User: How does this starting nanobody sit on its target, an RNA-binding protein from a Candidatus Diapherotrites archaeon?

Target: MCKVLVGKIVAIDGEFAIVDFRIAQKKAINKIANARLNDFVMVKGNLILEVLEKRQGKEMIEAQLQLARTEKKAKKKA

Starting design: QVQLVETGGGLVQPGGSLRLSCTASGFTSSDDLMTWYRQAPGKQRELVAVIFYELGWENYTDSVRGRFTISRDNTKNMVYLQMNSLKPEDTAVYYCNVLGSGSWGQGTQVTVSS

Expert: All structures and outcomes here come from computation, not experiment. Numbering is sequential along each chain, not by an antibody scheme.

The binder lies along a target helix. Its Leu33 and Phe52 cover target Gln56, Glu59 and Met60, while its Leu47, Val50, Asn59 and Thr61 cover target Ala63, Leu67 and Thr70. In CDR2, Leu55 and Trp57 reach the neighbouring strands. This is the first incumbent, the best design so far, which each new design builds on and is compared with.

User: Binder Leu33 rests on target Glu59 and Met60, and binder Asn59 on target Leu67. Would Leu33→Ile + Asn59→His outcompete the incumbent?

Expert: No, it is predicted to lose. No reliable pose emerges, so contacts cannot show which edit is responsible.

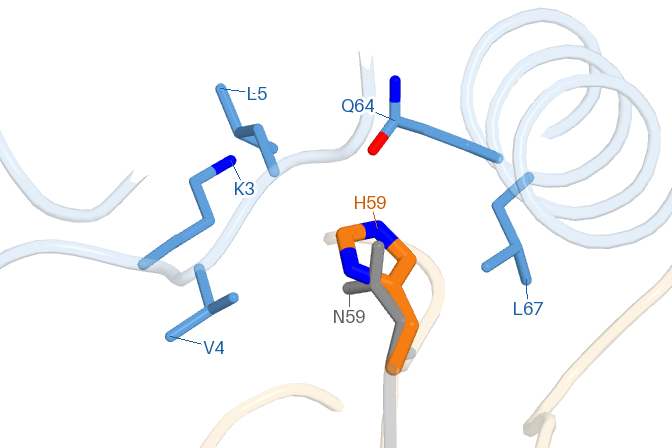
Asn59→His is overlaid on the earlier pose near target Lys3, Gln64 and Leu67, with the old side chain gray, the new one orange and target residues blue. In every panel, a dashed line is a polar contact in that particular model; the text follows the consensus of the predictions, so the two can differ.

User: Binder Leu55 touches only target Met42. Choose one label for Leu33→Pro + Leu55→Tyr: beneficial, detrimental or neutral.

Expert: Beneficial, by a large predicted margin, and both edits enter the incumbent. Tyr55 lies against target Met42, Glu50, Leu52, Gln56 and Met60 and hydrogen-bonds to the backbone of Glu53. Pro33 only grazes target Glu59. Neither edit is tested alone, but the tyrosine probably helps by filling space leucine cannot reach and adding a polar anchor.

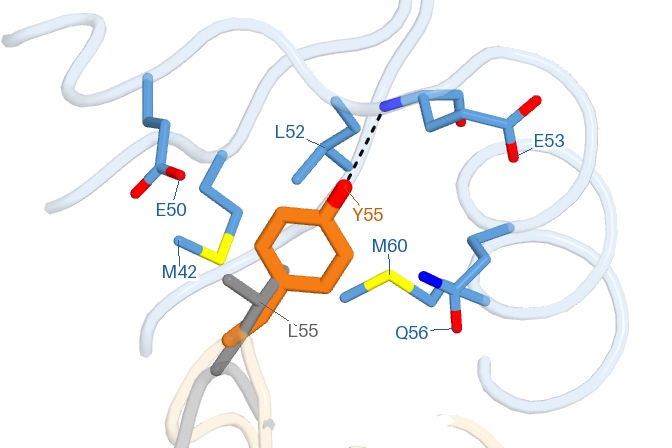
Leu55→Tyr is shown among target Met42, Glu50, Leu52, Glu53, Gln56 and Met60.

User: Given those contacts, does Pro33→Ala + Tyr55→His make the binder stick better?

Expert: No, predicted binding worsens. Ala33 has no steady contact. His55 hydrogen-bonds to target Glu50 and Gln56 but loses Met42 and the Glu53 backbone, suggesting that a smaller, more polar ring fits less well.

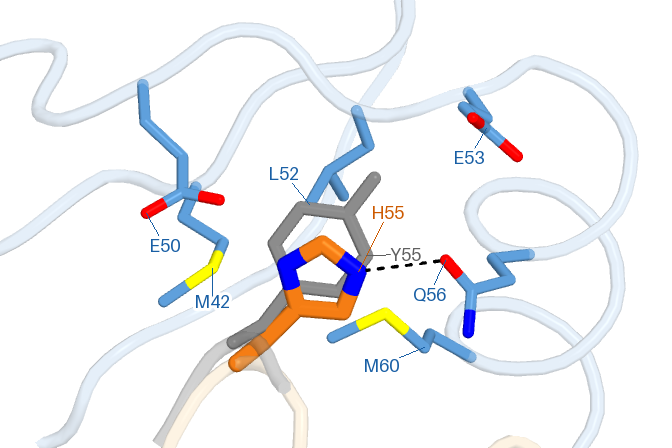
Tyr55→His is shown with target Met42, Glu50, Glu53 and Gln56.

User: Binder Phe52 leans on target Glu59 and Met60, beside the tyrosine's site. Gain, loss or no change from Phe52→Asp + Tyr55→Ala?

Expert: A large predicted loss, with no dependable pose. Removing two rings likely strips away packing, and aspartate may repel target Glu59.

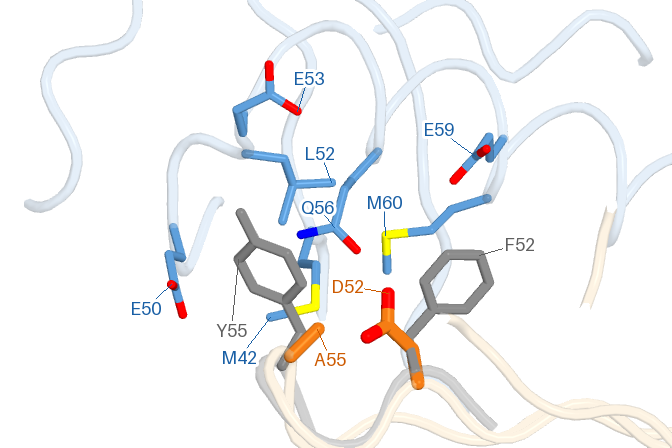
Phe52→Asp + Tyr55→Ala is overlaid on the earlier pose near target Met42, Glu59 and Met60.

User: Binder Asp31 grazes target Gln56, and Leu99 in CDR3 grazes target Glu59 and Ala63. Quick check on Asp31→Val + Leu99→Ile: gain, loss or wash?

Expert: Loss, predicted to be large. The binder cannot be placed with confidence, and such faint original contacts do not explain why.

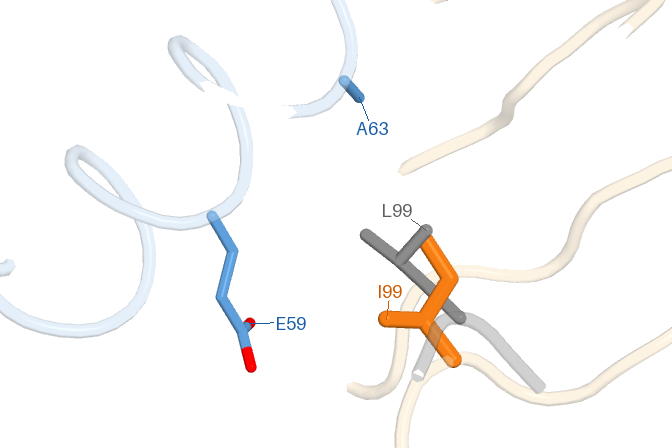
Leu99→Ile is overlaid on the earlier pose beside target Glu59 and Ala63.

User: Binder Val50 brushes target Ala63 and Leu67, and binder Asn59 rests on that leucine. Would Val50→Ile + Asn59→Gly outcompete the incumbent?

Expert: No, it is expected to lose heavily, and its pose is uncertain. Glycine may uncover target Leu67 and loosen the binder's backbone, though isoleucine could also crowd the helix.

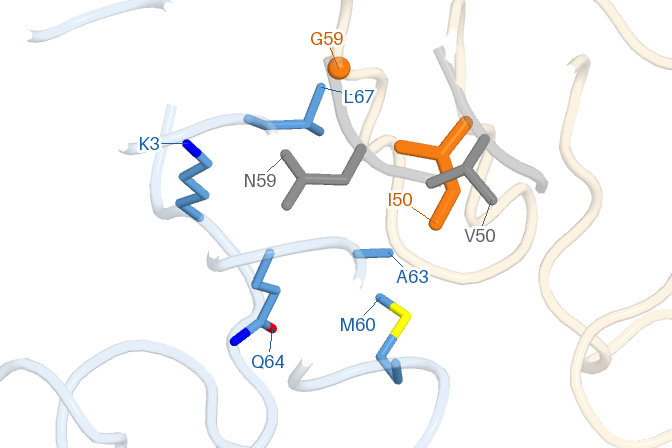
Val50→Ile + Asn59→Gly is shown near target Ala63, Gln64 and Leu67.

User: Binder Trp57 contacts target Val4, Val6, Met42, Met60 and Gln64 and hydrogen-bonds to the Val4 backbone, while binder Val50 and Leu99 touch only lightly. Which label fits Val50→Phe + Trp57→Val + Leu99→Arg?

Expert: Detrimental, strongly so in the prediction, with no trustworthy pose. Valine has neither tryptophan's broad surface nor its ring NH, which is a plausible cause, but the other edits may contribute.

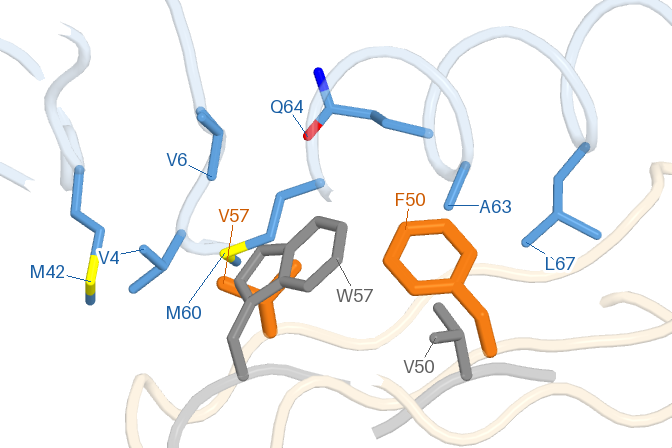
Val50→Phe + Trp57→Val is shown with target Val4, Val6, Met42, Met60 and Ala63.

User: Binder Phe52 and Tyr55 both touch target Met60. Does Phe52→Arg + Tyr55→Ala improve binding?

Expert: No, computed binding is far worse and the pose is unresolved. Either charge at binder position 52 fares badly alongside Ala55, which hints that the missing rings are the problem.

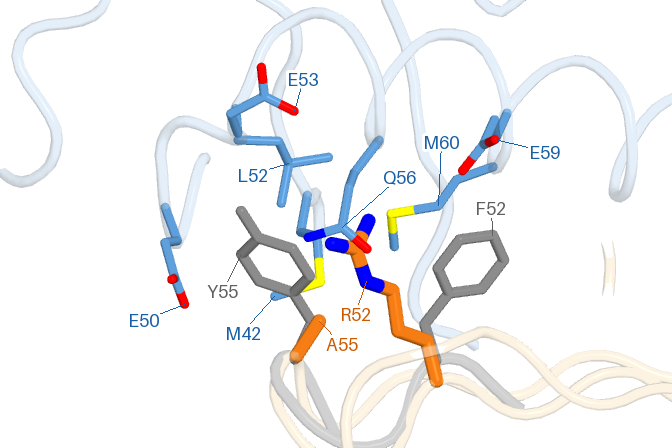
Phe52→Arg + Tyr55→Ala is overlaid on the earlier pose near target Met42, Glu59 and Met60.

User: Binder Phe52 covers target Glu59 and Met60, while binder Tyr53 has no steady partner. Gain, loss or no change from Phe52→Met + Tyr53→Ser?

Expert: A large modelled loss, without a reliable pose. Flexible methionine may replace the ring poorly, or Tyr53 may support the loop's shape.

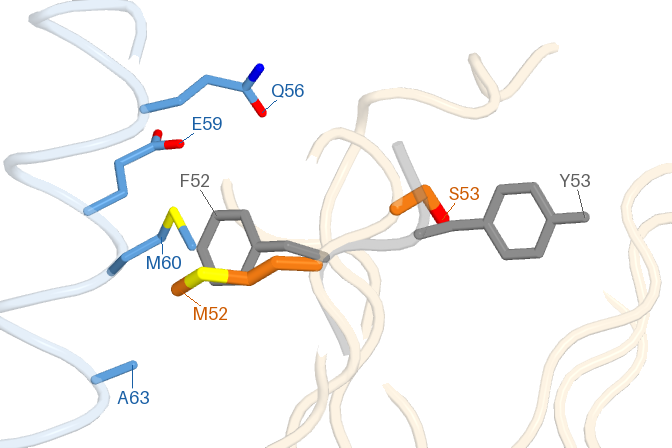
Phe52→Met + Tyr53→Ser is overlaid on the earlier pose beside target Gln56, Glu59 and Met60.

User: Binder Asp31 and Pro33 skim target Gln56 and Glu59 respectively, and binder Glu54 has no stable contact. Asp31→Ser + Pro33→Leu + Glu54→Lys: gain, loss or wash?

Expert: A predicted gain, and all three edits carry forward. Ser31 and the restored Leu33 touch only lightly, but Lys54 and Tyr55 now both hydrogen-bond to target Gln56. Removing two acids and adding a base may also suit this glutamate-rich surface, though no edit can be credited alone.

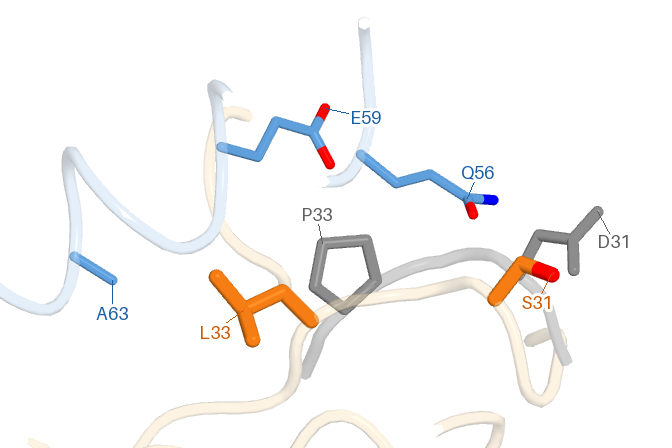
Asp31→Ser + Pro33→Leu is shown with target Gln56, Glu59 and Ala63.

User: Would Lys54→Gly + Tyr55→Arg, replacing both hydrogen-bond partners of target Gln56, outcompete the incumbent?

Expert: No, it is predicted to fall far behind. Gly54 makes no steady contact, and the new arginine forms only a salt bridge with target Glu50. One charge pair apparently cannot repay the lost packing and hydrogen bonds.

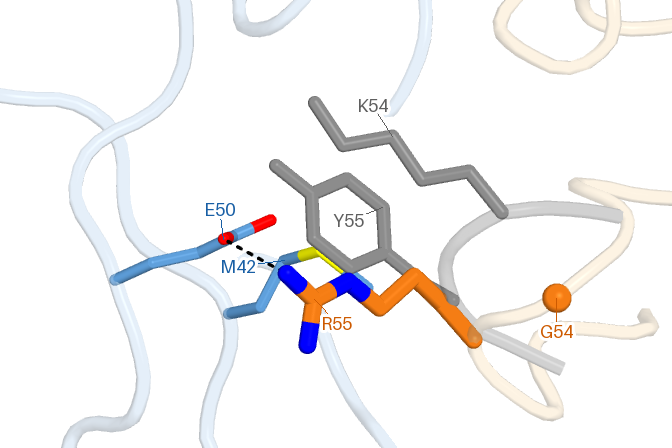
Lys54→Gly + Tyr55→Arg is shown near target Met42 and Glu50, with the old binder overlaid on the new pose.

User: Binder Leu99 just reaches target Glu59, and binder Gly102 has no steady contact. Is Leu99→Trp + Gly102→Thr beneficial, detrimental or neutral?

Expert: Beneficial in the prediction, so this becomes the incumbent. Trp99 spreads over target Glu59, Glu62, Ala63 and Gln66, while Thr102 gains no partner. The broad ring is the likelier contributor, since even polar helix residues offer carbon stems to lie against, but the edits are not separated.

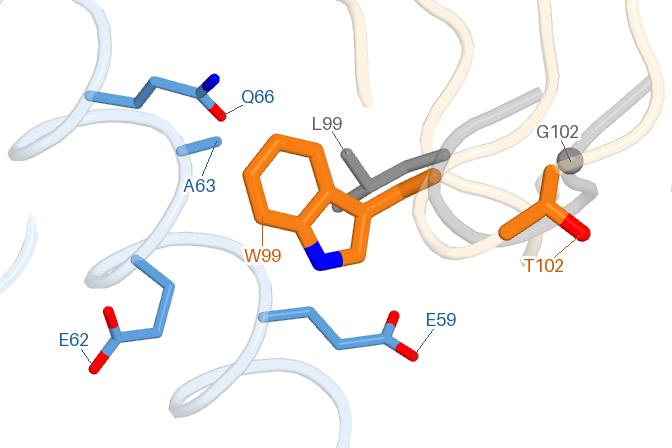
Leu99→Trp + Gly102→Thr is shown with target Glu59, Glu62, Ala63 and Gln66.

User: Binder Tyr55 hydrogen-bonds to target Glu53 and Gln56, and binder Asn59 meets target Leu67. Does Tyr55→Phe + Asn59→Gly make it stick better?

Expert: No, predicted binding is much worse. Phe55 keeps only target Met42 and Glu50, Gly59 hardly reaches target Leu67, and binder Lys54 loses its hydrogen bond. The hydroxyl may hold the ring in place, although the glycine could account for much of the loss.

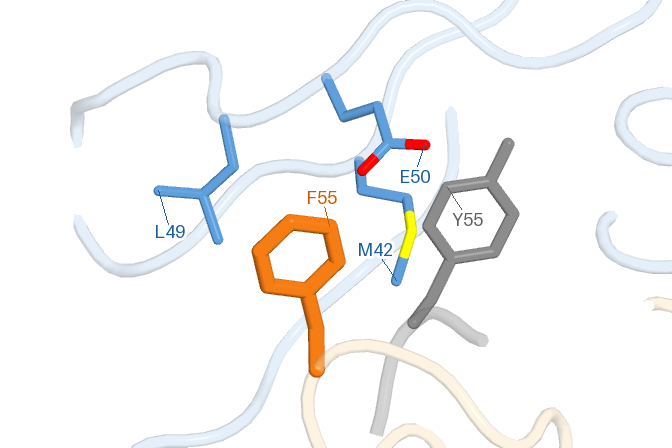
Tyr55→Phe is shown near target Met42, Leu49 and Glu50, with the old binder overlaid on the new pose.

User: Binder Val50 and Asn59 share target Leu67, and binder Tyr55 bridges the target's strands and helix. Gain, loss or no change from Val50→Leu + Tyr55→Asn + Asn59→Gly?

Expert: A large computed loss. Leu50 shifts to target Ala63, while Asn55 and Gly59 merely brush target Met42 and Leu67 respectively. A hydrogen bond and a salt bridge appear elsewhere, but seemingly cannot offset the lost packing.

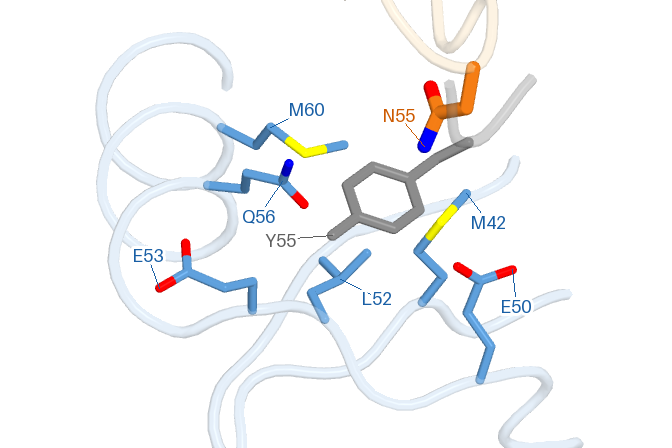
Tyr55→Asn is shown among target Met42, Glu50, Gln56 and Met60.

User: Binder Tyr55 and Trp57 both bond to the target's backbone, and binder Asn59 touches target Leu67. Quick check on Tyr55→Phe + Trp57→Phe + Asn59→Asp: gain, loss or wash?

Expert: Loss, expected to be large. Both backbone bonds vanish, and Phe57 gives up target Val6 and Met42, although Asp59 gains a salt bridge with target Lys3. Being aromatic seems insufficient here, with ring size and polar groups probably mattering too.

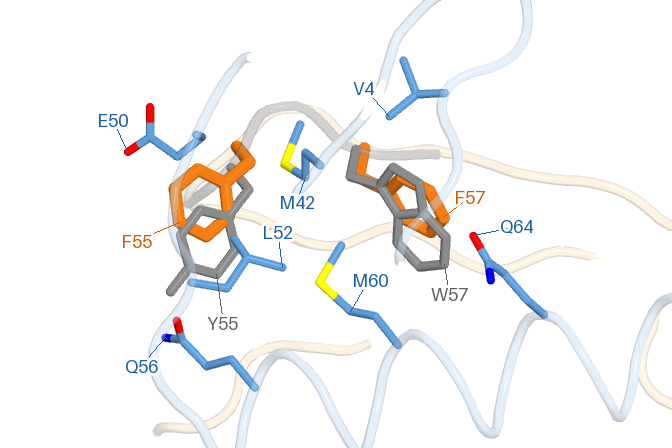
Tyr55→Phe + Trp57→Phe is shown with target Val4, Met42, Glu50, Met60 and Gln64.

User: Binder Leu33 sits on target Glu59, and binder Phe52 and Tyr55 share target Gln56 and Met60. Would Leu33→Ala + Phe52→Gln + Tyr55→Asp outcompete the incumbent?

Expert: No, it is predicted to lose by a wide margin, with no convincing pose. The edits remove nonpolar surface and probably bring an acid near target Glu50.

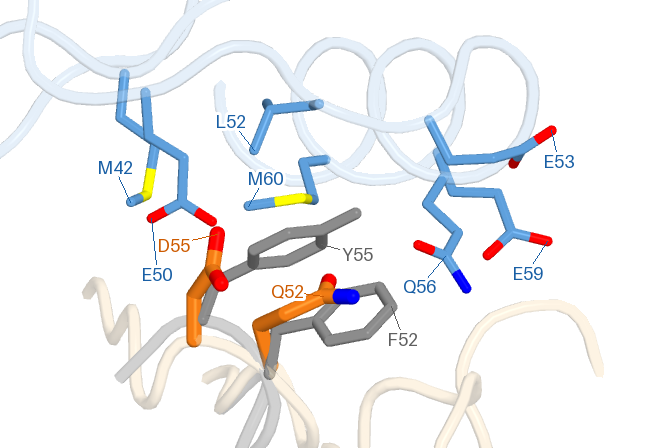
Phe52→Gln + Tyr55→Asp is overlaid on the earlier pose near target Glu50, Gln56 and Met60.

User: Binder Thr28 has no steady contact, unlike the well-connected Tyr55. Which label fits Thr28→Ile + Tyr55→Ala?

Expert: Detrimental, as modelled. Ile28 finds no partner, Ala55 retains only target Met42, and binder Lys54 releases target Gln56. With position 28 off the interface, the missing tyrosine is the likely cause.

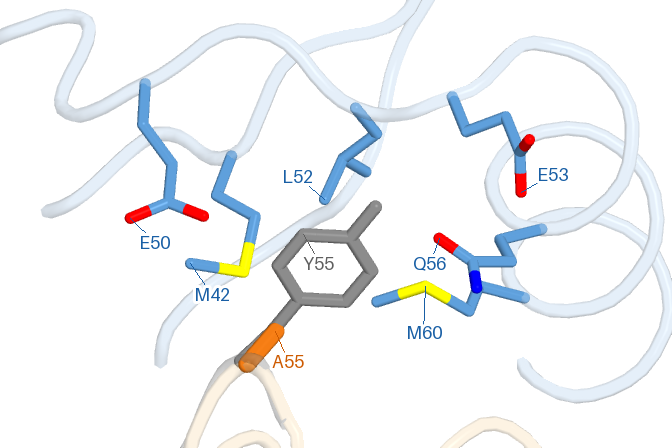
Tyr55→Ala is shown among target Met42, Glu50, Leu52 and Gln56.

User: Binder Leu33 and Trp99 both touch target Glu59, and binder Tyr55 fills its usual site. Does Leu33→Ile + Tyr55→Ala + Trp99→Leu improve binding?

Expert: No, expected binding is far worse. Ile33 moves to target Met60, Ala55 keeps only target Met42, and Leu99 misses target Glu62 and Gln66. The drop exceeds the previous design's, consistent with Trp99 contributing, though Ile33 may also cost something.

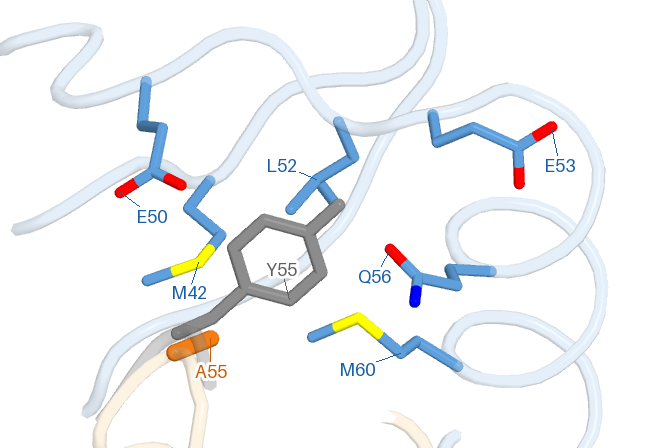
Tyr55→Ala is shown with target Met42, Glu53, Gln56 and Met60.

User: Binder Phe52 and Tyr55 still meet target Gln56 and Met60. Gain, loss or no change from Phe52→Leu + Tyr55→Ser?

Expert: A predicted loss. The new leucine keeps both contacts, but Ser55 reaches only target Met42, and binder Leu33 and Lys54 lose their partners. Serine's hydroxyl probably sits on too short a side chain to replace tyrosine's.

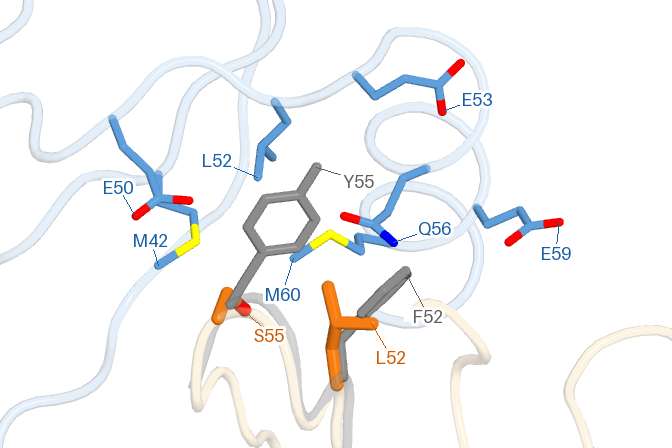
Phe52→Leu + Tyr55→Ser is shown near target Met42, Gln56, Glu59 and Met60.

User: Which design is best overall, and what does this target want?

Expert: The best is the incumbent: QVQLVETGGGLVQPGGSLRLSCTASGFTSSSDLMTWYRQAPGKQRELVAVIFYKYGWENYTDSVRGRFTISRDNTKNMVYLQMNSLKPEDTAVYYCNVWGSTSWGQGTQVTVSS

It carries Asp31→Ser + Glu54→Lys + Leu55→Tyr + Leu99→Trp + Gly102→Thr and is predicted to bind far better than the start, with a confidently modelled interface.

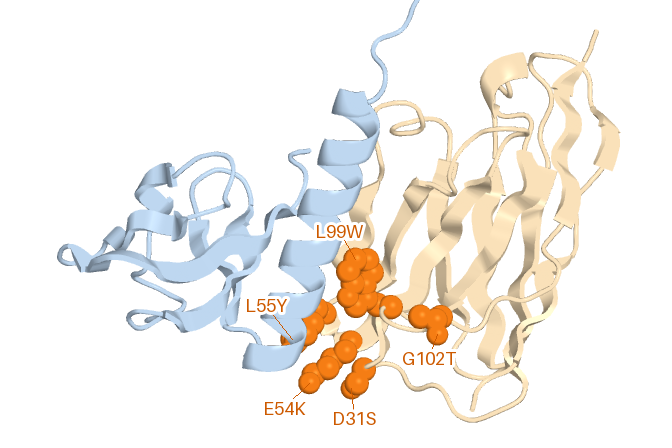
The final complex shows the target in pale blue and the binder in pale orange, with side chains that differ from the start as orange spheres.

The predictions favor large, hydrogen-bonding rings in CDR2: tyrosine at binder position 55, reaching target Gln56 and the Glu53 backbone, and tryptophan at 57, covering the hydrophobic patch around target Met42 and bonding to the Val4 backbone. Along the helix, they favor binder Trp99 and Phe52 for packing, with Leu33 beside them and Leu47, Val50 and Asn59 covering the target's Leu67. A less acidic binder edge, with Lys54 donating a hydrogen bond, also appears to suit.

They disfavor every tested replacement of binder Tyr55, smaller side chains at 57, glycine at 59, and trading broad packing for a lone salt bridge. Because every design combines edits, these preferences for single positions remain inferences.